The starting design is a 75-residue helical minibinder that lays its second and third helices, and the loop between them, against an XRE family transcriptional regulator from an unclassified Halomonas. Structures and outcomes here are all computed, so read every effect on binding as a prediction.

Target sequence, possibly one domain of the protein: MAEMERNEPKRRLISDAKELAKIRKITQAQMAEEMGVPHRTLEEWLQFRRMPKAPGTTLLQRWVDAHQGRTT

Starting binder: SESAARAEALYLSLVKQLEEVAENGGAEALDRLFEELFDKLEDVPTDEMEEKLIKLFDKYIELRRKAKAREAANQ

Modelled complex:
């Protein structure tokens, strides 16, 4: 109940990141290298098997913010 | 300030570990160490610690690039 509400922004963040990677046509390995996150950890986030915590959420948000200029 | 000093000391120590492993074991060993550190440090107690960990992760990116370039040059 409260845990679902705390994880909702994280799931949206992950979904935004997945869409941006698709738009940029980059691999998960390249995505992880750009973020500074282990590739296995990112793979688990993108499959919703594991949720990012404080430093992981910050890195993911930073990456998404940097690439949201994808309108063209 | 004491929290900031502890965070800085941890950062410098971890940078040394990453540098040594990258030089001795290359990008593969660096990636294994970083994955272990990332898992241990994913839930940090203070904003000062998080700030230093973000810097550490940026340092990891740099060290990885250098290690890969070194390996390519030595192949």

The binder's Phe34, Phe38, Ile54 and Phe57 cover a largely nonpolar patch that includes the target's Val37, Pro38, Trp45, Pro55 and Leu59. Around it, the binder forms salt bridges from Glu35 to target Arg40, Asp39 and Glu42 to target Arg50, Asp58 to target Arg62, and Arg64 to target Glu33. Each round mutates the best design so far and is compared with it.

## Round 1: Three glutamates

What happens if the binder's Glu35 goes to Val, Glu42 to Thr and Glu50 to Ser? The predicted effect is negative, and the mutations are dropped. The glutamates reached the target's Arg40, Arg50 and Thr58, respectively. Shorter, uncharged side chains may fall short, but no reliable pose emerges to show which loss matters.

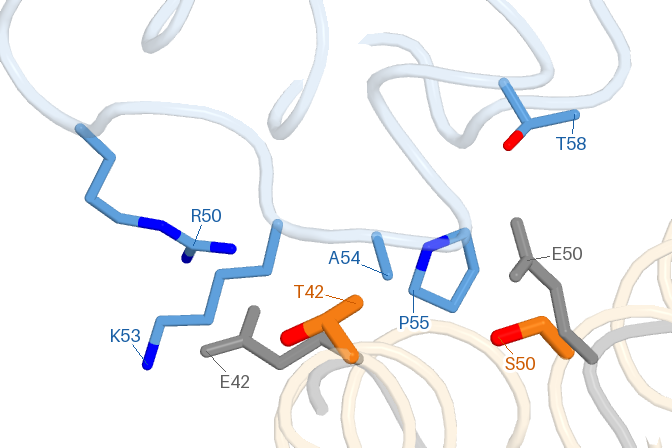
Glu42 to Thr and Glu50 to Ser near target Arg50, Lys53 and Thr58, with old side chains gray, new ones orange and target residues blue. These views use one predicted model apiece and draw its polar contacts as dashes; the description keeps to bonds found in a majority of the models.

## Round 2: Position 50

How does Glu50 to Val, on helix 3, fare alone? The calculation is essentially indifferent, so Glu50 stays. Valine gives up a hydrogen bond to target Thr58 and packing on Ala54, but rests on target Pro55, perhaps an even trade.

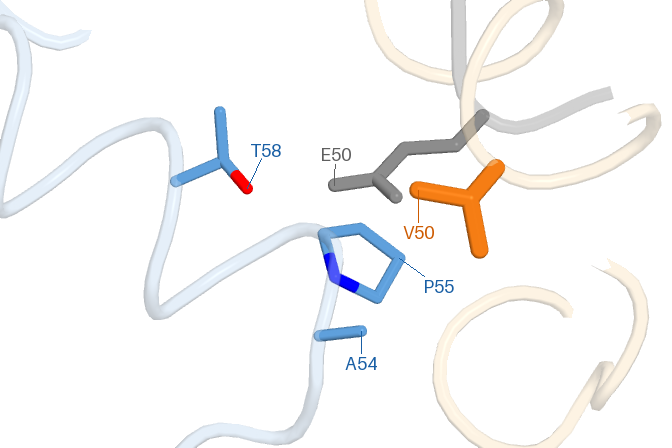
Glu50 to Val beside target Ala54, Pro55 and Thr58.

## Round 3: Charges and a ring

What about Glu35 to Arg, Asp39 to Lys and Phe57 to Leu? The model finds this binder less likely to bind and cannot place it confidently, so the start stands. Positive charges replace the partners of target Arg40 and Arg50, while the ring against target Pro55 and Leu59 disappears. Any of these could hurt.

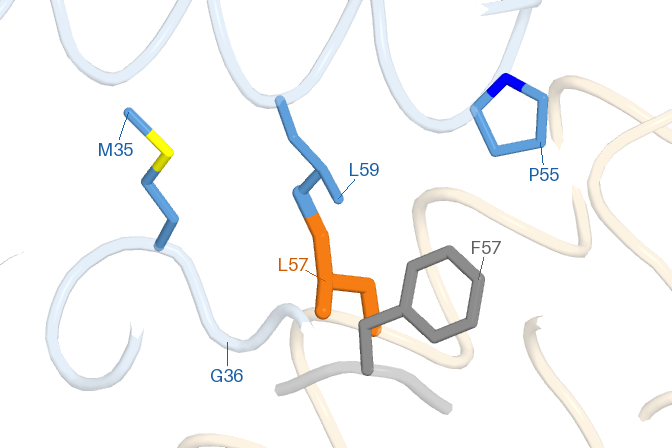
Phe57 to Leu near target Pro55 and Leu59.

## Round 4: The loop

Does shortening Glu42 to Asp matter? The predicted effect is negligible, and Glu42 remains. Aspartate still lies against target Lys53 but no longer pairs with Arg50, and the binder's Glu35 loses its salt bridge too. Neither link seems decisive here.

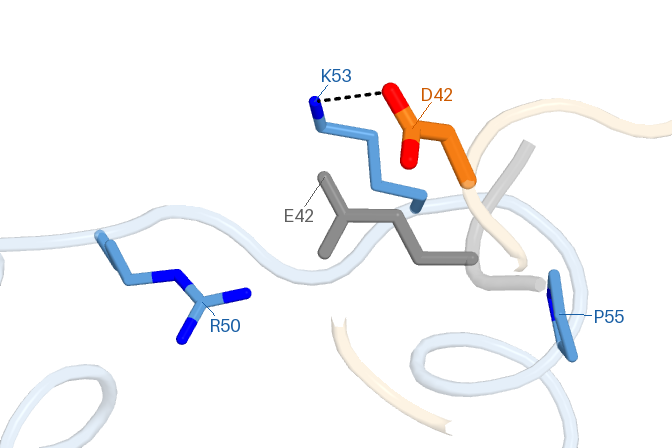
Asp replacing Glu42 near target Arg50 and Lys53.

## Round 5: Both helices

What follows from Asp39 to Leu and Ile61 to Ser? The modelled interface improves, and both are kept. Leu39 only grazes target Arg50, where aspartate made a salt bridge. Ser61 merely brushes target Glu33 and Gly36, whereas isoleucine sat against the glycine. These sparser contacts do not explain the gain.

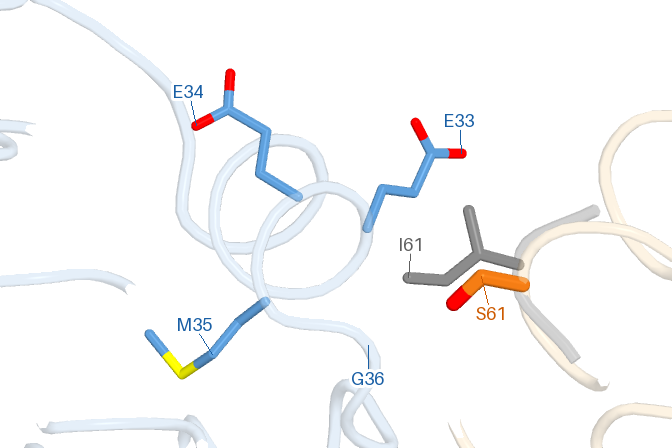
Ile61 to Ser near target Glu33 and Gly36.

## Round 6: Along helix 3

How do Glu50 to Tyr, Phe57 to Ile and Ser61 to Leu perform together? The calculation disfavors them, and none is retained. Glu50's bond to target Thr58 and Phe57's fit against target Pro55 and Leu59 are both at stake, but without a dependable pose the cause stays open.

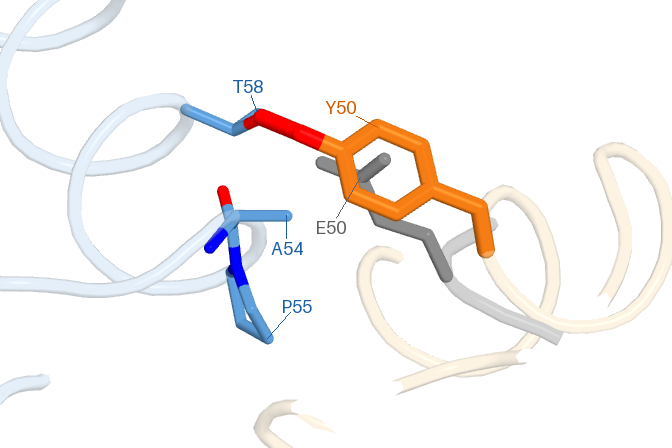
Glu50 to Tyr beside target Ala54, Pro55 and Thr58.

## Round 7: Positions 39 and 50

And Leu39 to Asp with Glu50 to Val? Binding becomes less likely by the model, so the round 5 design holds. Aspartate could pair with target Arg50 again, while valine cannot hydrogen-bond to target Thr58. No trustworthy pose results, and neither mutation can be singled out.

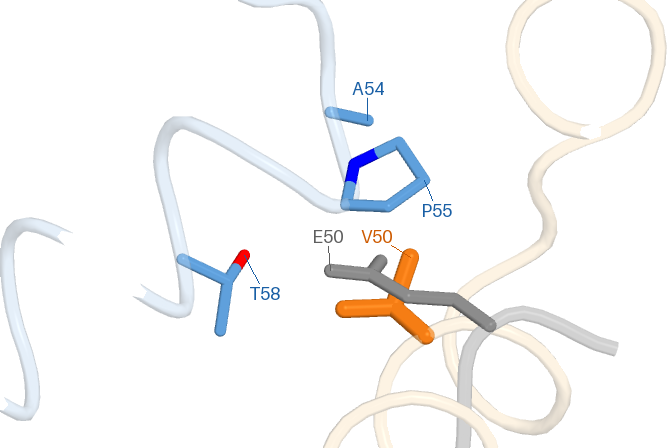
Val in place of Glu50 near target Ala54, Pro55 and Thr58.

## Round 8: Position 35

What does Glu35 to Lys do by itself? Its predicted effect is negative, and it is discarded. Glutamate lay against target Pro38 and paired with Arg40. The new pose is uncertain, but repulsion between lysine and that arginine is a plausible cause.

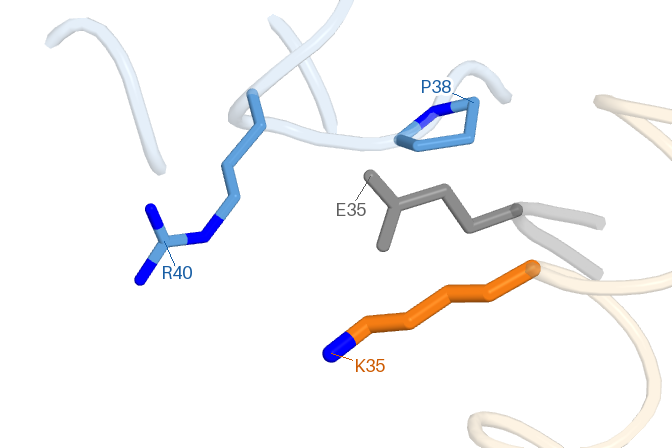
Glu35 to Lys facing target Pro38 and Arg40.

## Round 9: Position 34

What if Phe34, on helix 2, goes to Leu? The calculation favors it, and it carries forward. The ring spanned target Gly36, Val37 and Pro38; leucine touches just the proline. Meanwhile the binder's Leu39, Leu53 and Tyr60 settle against target Arg50, Pro55 and Gly36, respectively, although salt bridges to target Arg40, Arg50 and Glu33 vanish. The smaller side chain may let both helices seat better.

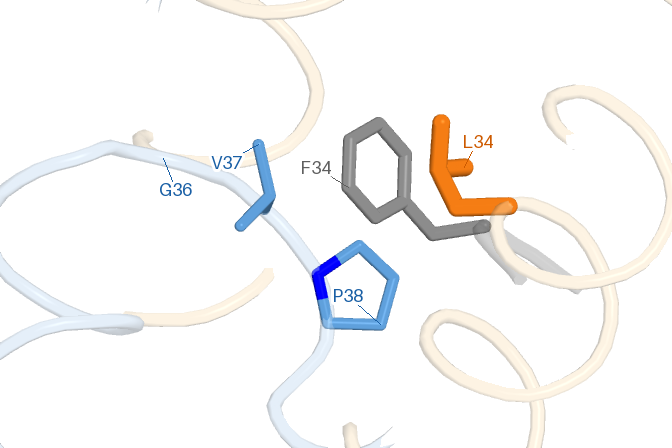
Phe34 to Leu beside target Gly36, Val37 and Pro38.

## Round 10: Positions 57 and 66

Where do Phe57 to Tyr and Lys66 to Ile lead? The modelled interface improves, and both stay. Tyrosine keeps the ring contact with target Pro55 and Leu59, while position 66 has no lasting target contact before or after. In the binder's loop, Glu42 regains target Arg50 and Asp43 forms a backbone hydrogen bond with target Ala54. The credit cannot be divided.

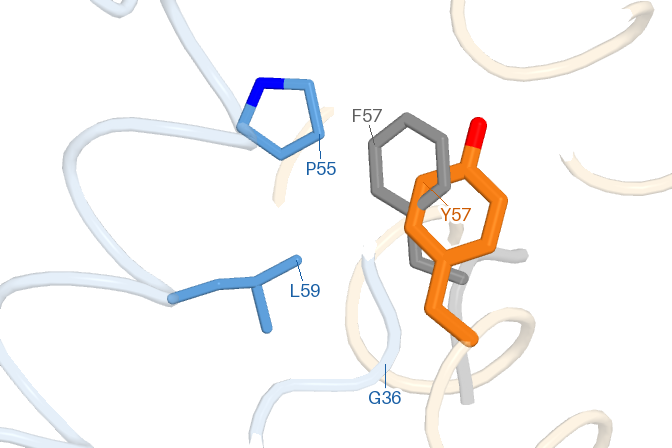
Phe57 to Tyr against target Pro55 and Leu59.

## Round 11: Position 34 again

What comes of returning Leu34 to Phe? The modelled interface deteriorates sharply, so leucine remains. Leucine was touching target Val37 and Pro38, but the ring meets only Pro38, and the binder's Phe38 loses both. Extra bulk here seems to displace its neighbor.

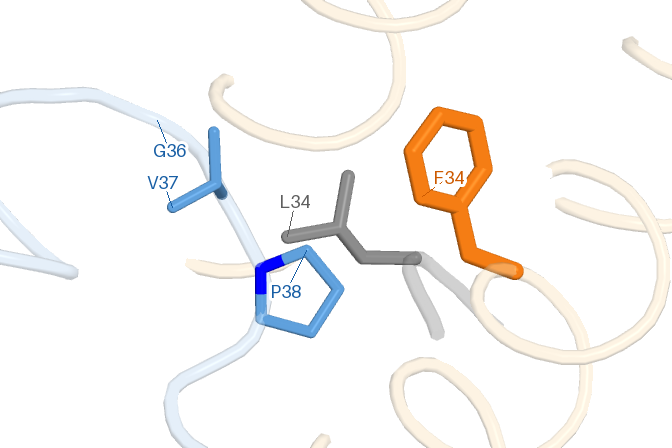
Leu34 to Phe near target Val37 and Pro38.

## Round 12: Position 49

Does Met49 to Gln, on helix 3, make a difference? The predicted effect is strongly negative, and Met49 is retained. Neither side chain steadily touches the target, so direct contacts offer no explanation. The binder's Glu42 and Asp43 lose hold of target Arg50 and Lys53, respectively, hinting that methionine may support the nearby loop.

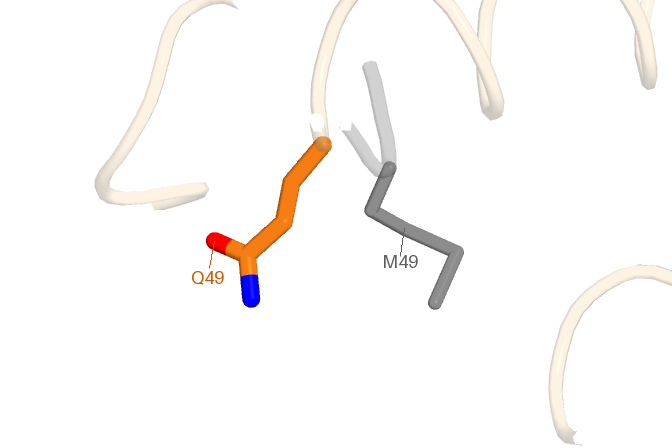
Met49 to Gln, with no target residue close enough to draw.

## Round 13: Position 50 again

How does Glu50 to Val fare in this design? The calculation strongly disfavors it, and glutamate stays. Glu50 lay against target Ala54 and Pro55 and hydrogen-bonded to Thr58. Valine hardly reaches Ala54 or Thr58, and the binder's loop loses its backbone bonds to Ala54. Unlike in round 2, valine gains no compensating contact with Pro55, which may explain the different outcome.

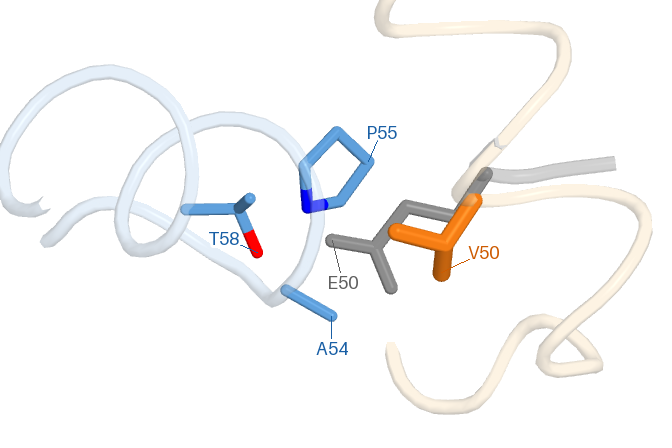
Glu50 to Val opposite target Ala54, Pro55 and Thr58.

## Round 14: An indole

What about Leu34 to Trp? By the model, binding becomes much less likely, and Leu34 stays. Tryptophan touches target Pro38 and hydrogen-bonds to the backbone of Gly36, but loses Val37. As with phenylalanine, the ring is probably too bulky for this spot.

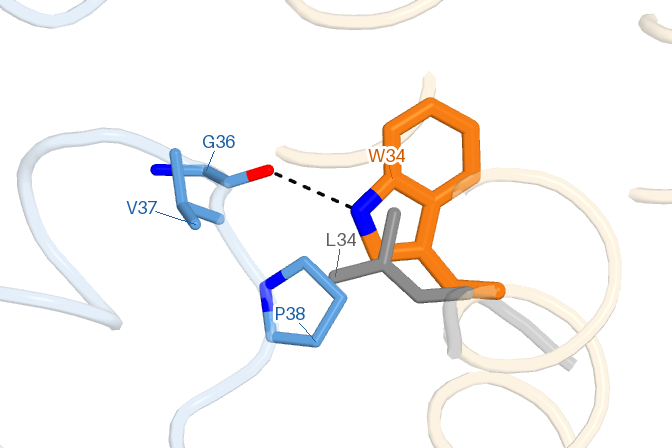
Leu34 to Trp beside target Gly36, Val37 and Pro38.

## Round 15: Position 38

What does Phe38 to Tyr, on helix 2, bring? The predicted effect is positive, and it is adopted. The ring leaves target Val37 and Pro38, stays against Thr41, Trp45 and Gly56, and now packs and hydrogen-bonds with target Lys53, including its backbone. The binder's Leu41 also bonds to that lysine. The added hydroxyl likely gives a polar anchor without sacrificing aromatic packing.

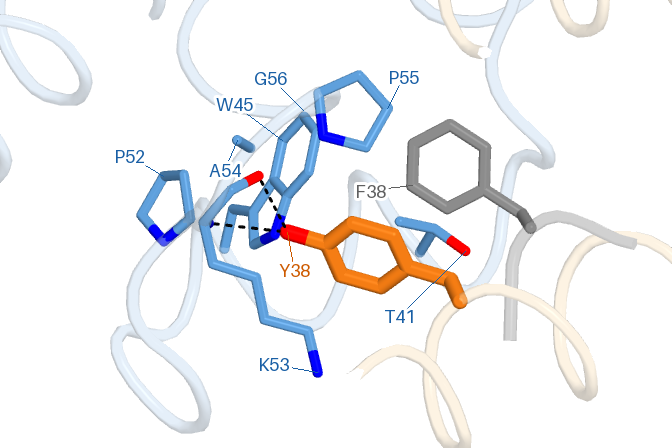
Phe38 to Tyr among target Thr41, Trp45, Lys53 and Gly56.

## Round 16: Neighbors on helix 2

How do Leu34 to Phe and Glu35 to His combine? The modelled interface deteriorates greatly, and the pair is dropped. Histidine keeps target Pro38 and Arg40 and adds hydrogen bonds to Thr41 and Glu44. Phe34 still meets Pro38, but the binder's Tyr38 loses target Lys53, bonding to Trp45 instead. Round 11 makes Phe34 the likelier culprit, though it is not isolated here.

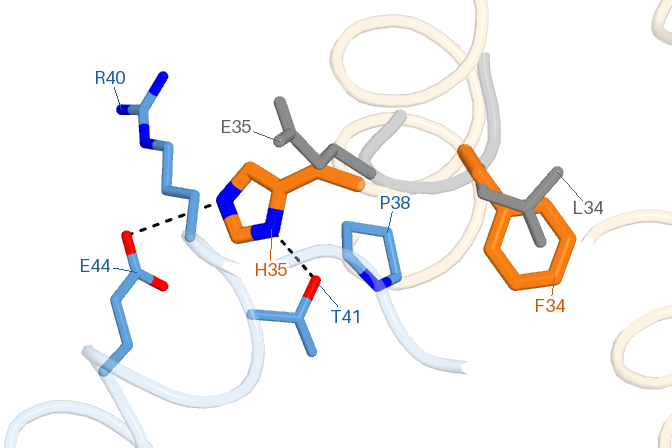
Leu34 to Phe and Glu35 to His near target Pro38, Arg40, Thr41 and Glu44.

## Round 17: Positions 35, 57 and 61

What results from Glu35 to His, Tyr57 to Phe and Ser61 to Arg? The calculation favors the set, and all three carry forward. His35 adds a hydrogen bond to target Thr41, and Phe57 preserves contact with target Val37, Pro55 and Leu59. Where serine skimmed target Gly36, Arg61 lies against it and bonds to the backbone of target Glu34, despite the like charge of target Arg62 nearby. The binder's Arg65 also pairs with target Glu33. The new polar links may help, but no mutation is tested alone.

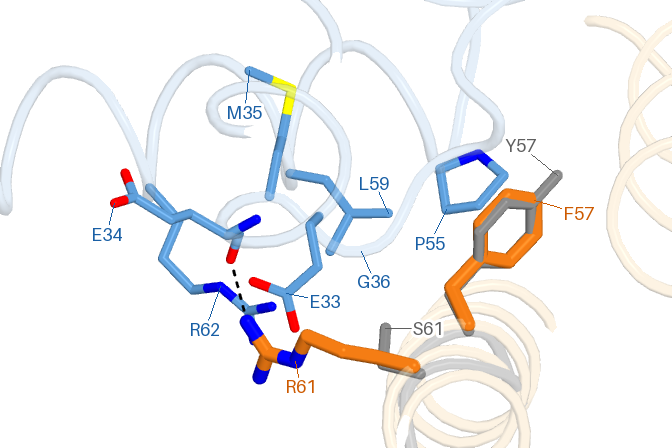
Tyr57 to Phe and Ser61 to Arg near target Glu34, Gly36, Pro55, Leu59 and Arg62.

## Round 18: Positions 41 and 57

What happens with Leu41 to Phe, in the loop, and Phe57 to Glu? The predicted effect is heavily negative, and neither is kept. Phe41 rests on target Pro55 instead of bonding to Lys53, and the binder's Tyr38 loses that lysine too. Glu57 retains target Leu59 but not Val37 or Pro55. A charge on this nonpolar patch and a disturbed loop could both contribute.

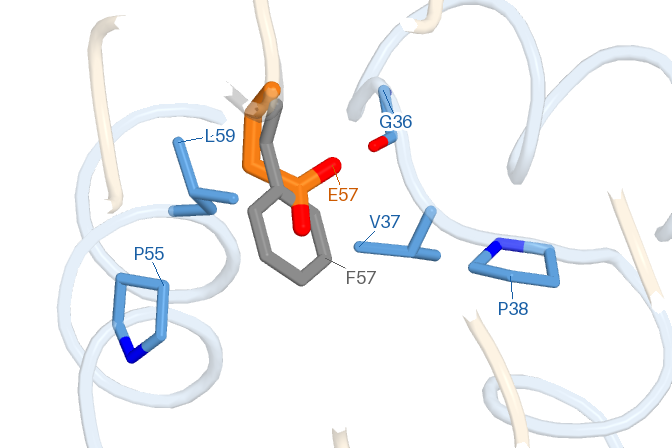
Phe57 to Glu near target Val37, Pro55 and Leu59.

## What this target wants

The best design overall comes from round 17. It has a confidently modelled interface and is predicted to be far more likely to bind than the start.

Final binder: SESAARAEALYLSLVKQLEEVAENGGAEALDRLLHELYLKLEDVPTDEMEEKLIKLFDKYRELRRIAKAREAANQ

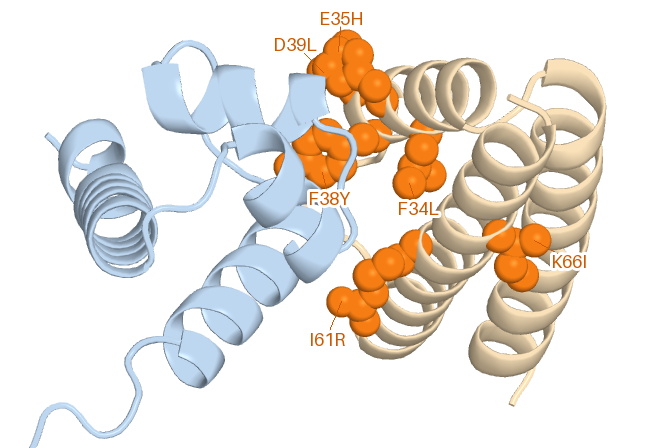
The final complex, with the target pale blue, the binder pale orange and side chains that differ from the start as orange spheres.

At the center, the predictions favor leucine at binder position 34 against target Pro38, and tyrosine at 38, packed on target Thr41 and Trp45 and hydrogen-bonded to Lys53. An aromatic ring at 57 covers target Val37, Pro55 and Leu59, flanked by the binder's Leu53, Ile54 and Tyr60, though replacements for that ring were only tried alongside other mutations.

At the edges, they favor keeping the binder's Glu50 to reach target Thr58, and Met49 despite its lack of steady contact. The binder's His35, Leu39 and Arg61 suit target Thr41, Arg50 and the Glu34 backbone, respectively, but each arrived with other changes. Salt bridges join the binder's Asp43, Asp58 and Arg65 to target Lys53, Arg62 and Glu33, although such bridges come and go among the favored designs.

The predictions argue against bulky rings at binder position 34, lysine at 35, glutamine at 49 and, in the later design, valine at 50. More tentatively, they disfavor a charge at 57 and changes that pull the binder's Tyr38 away from target Lys53.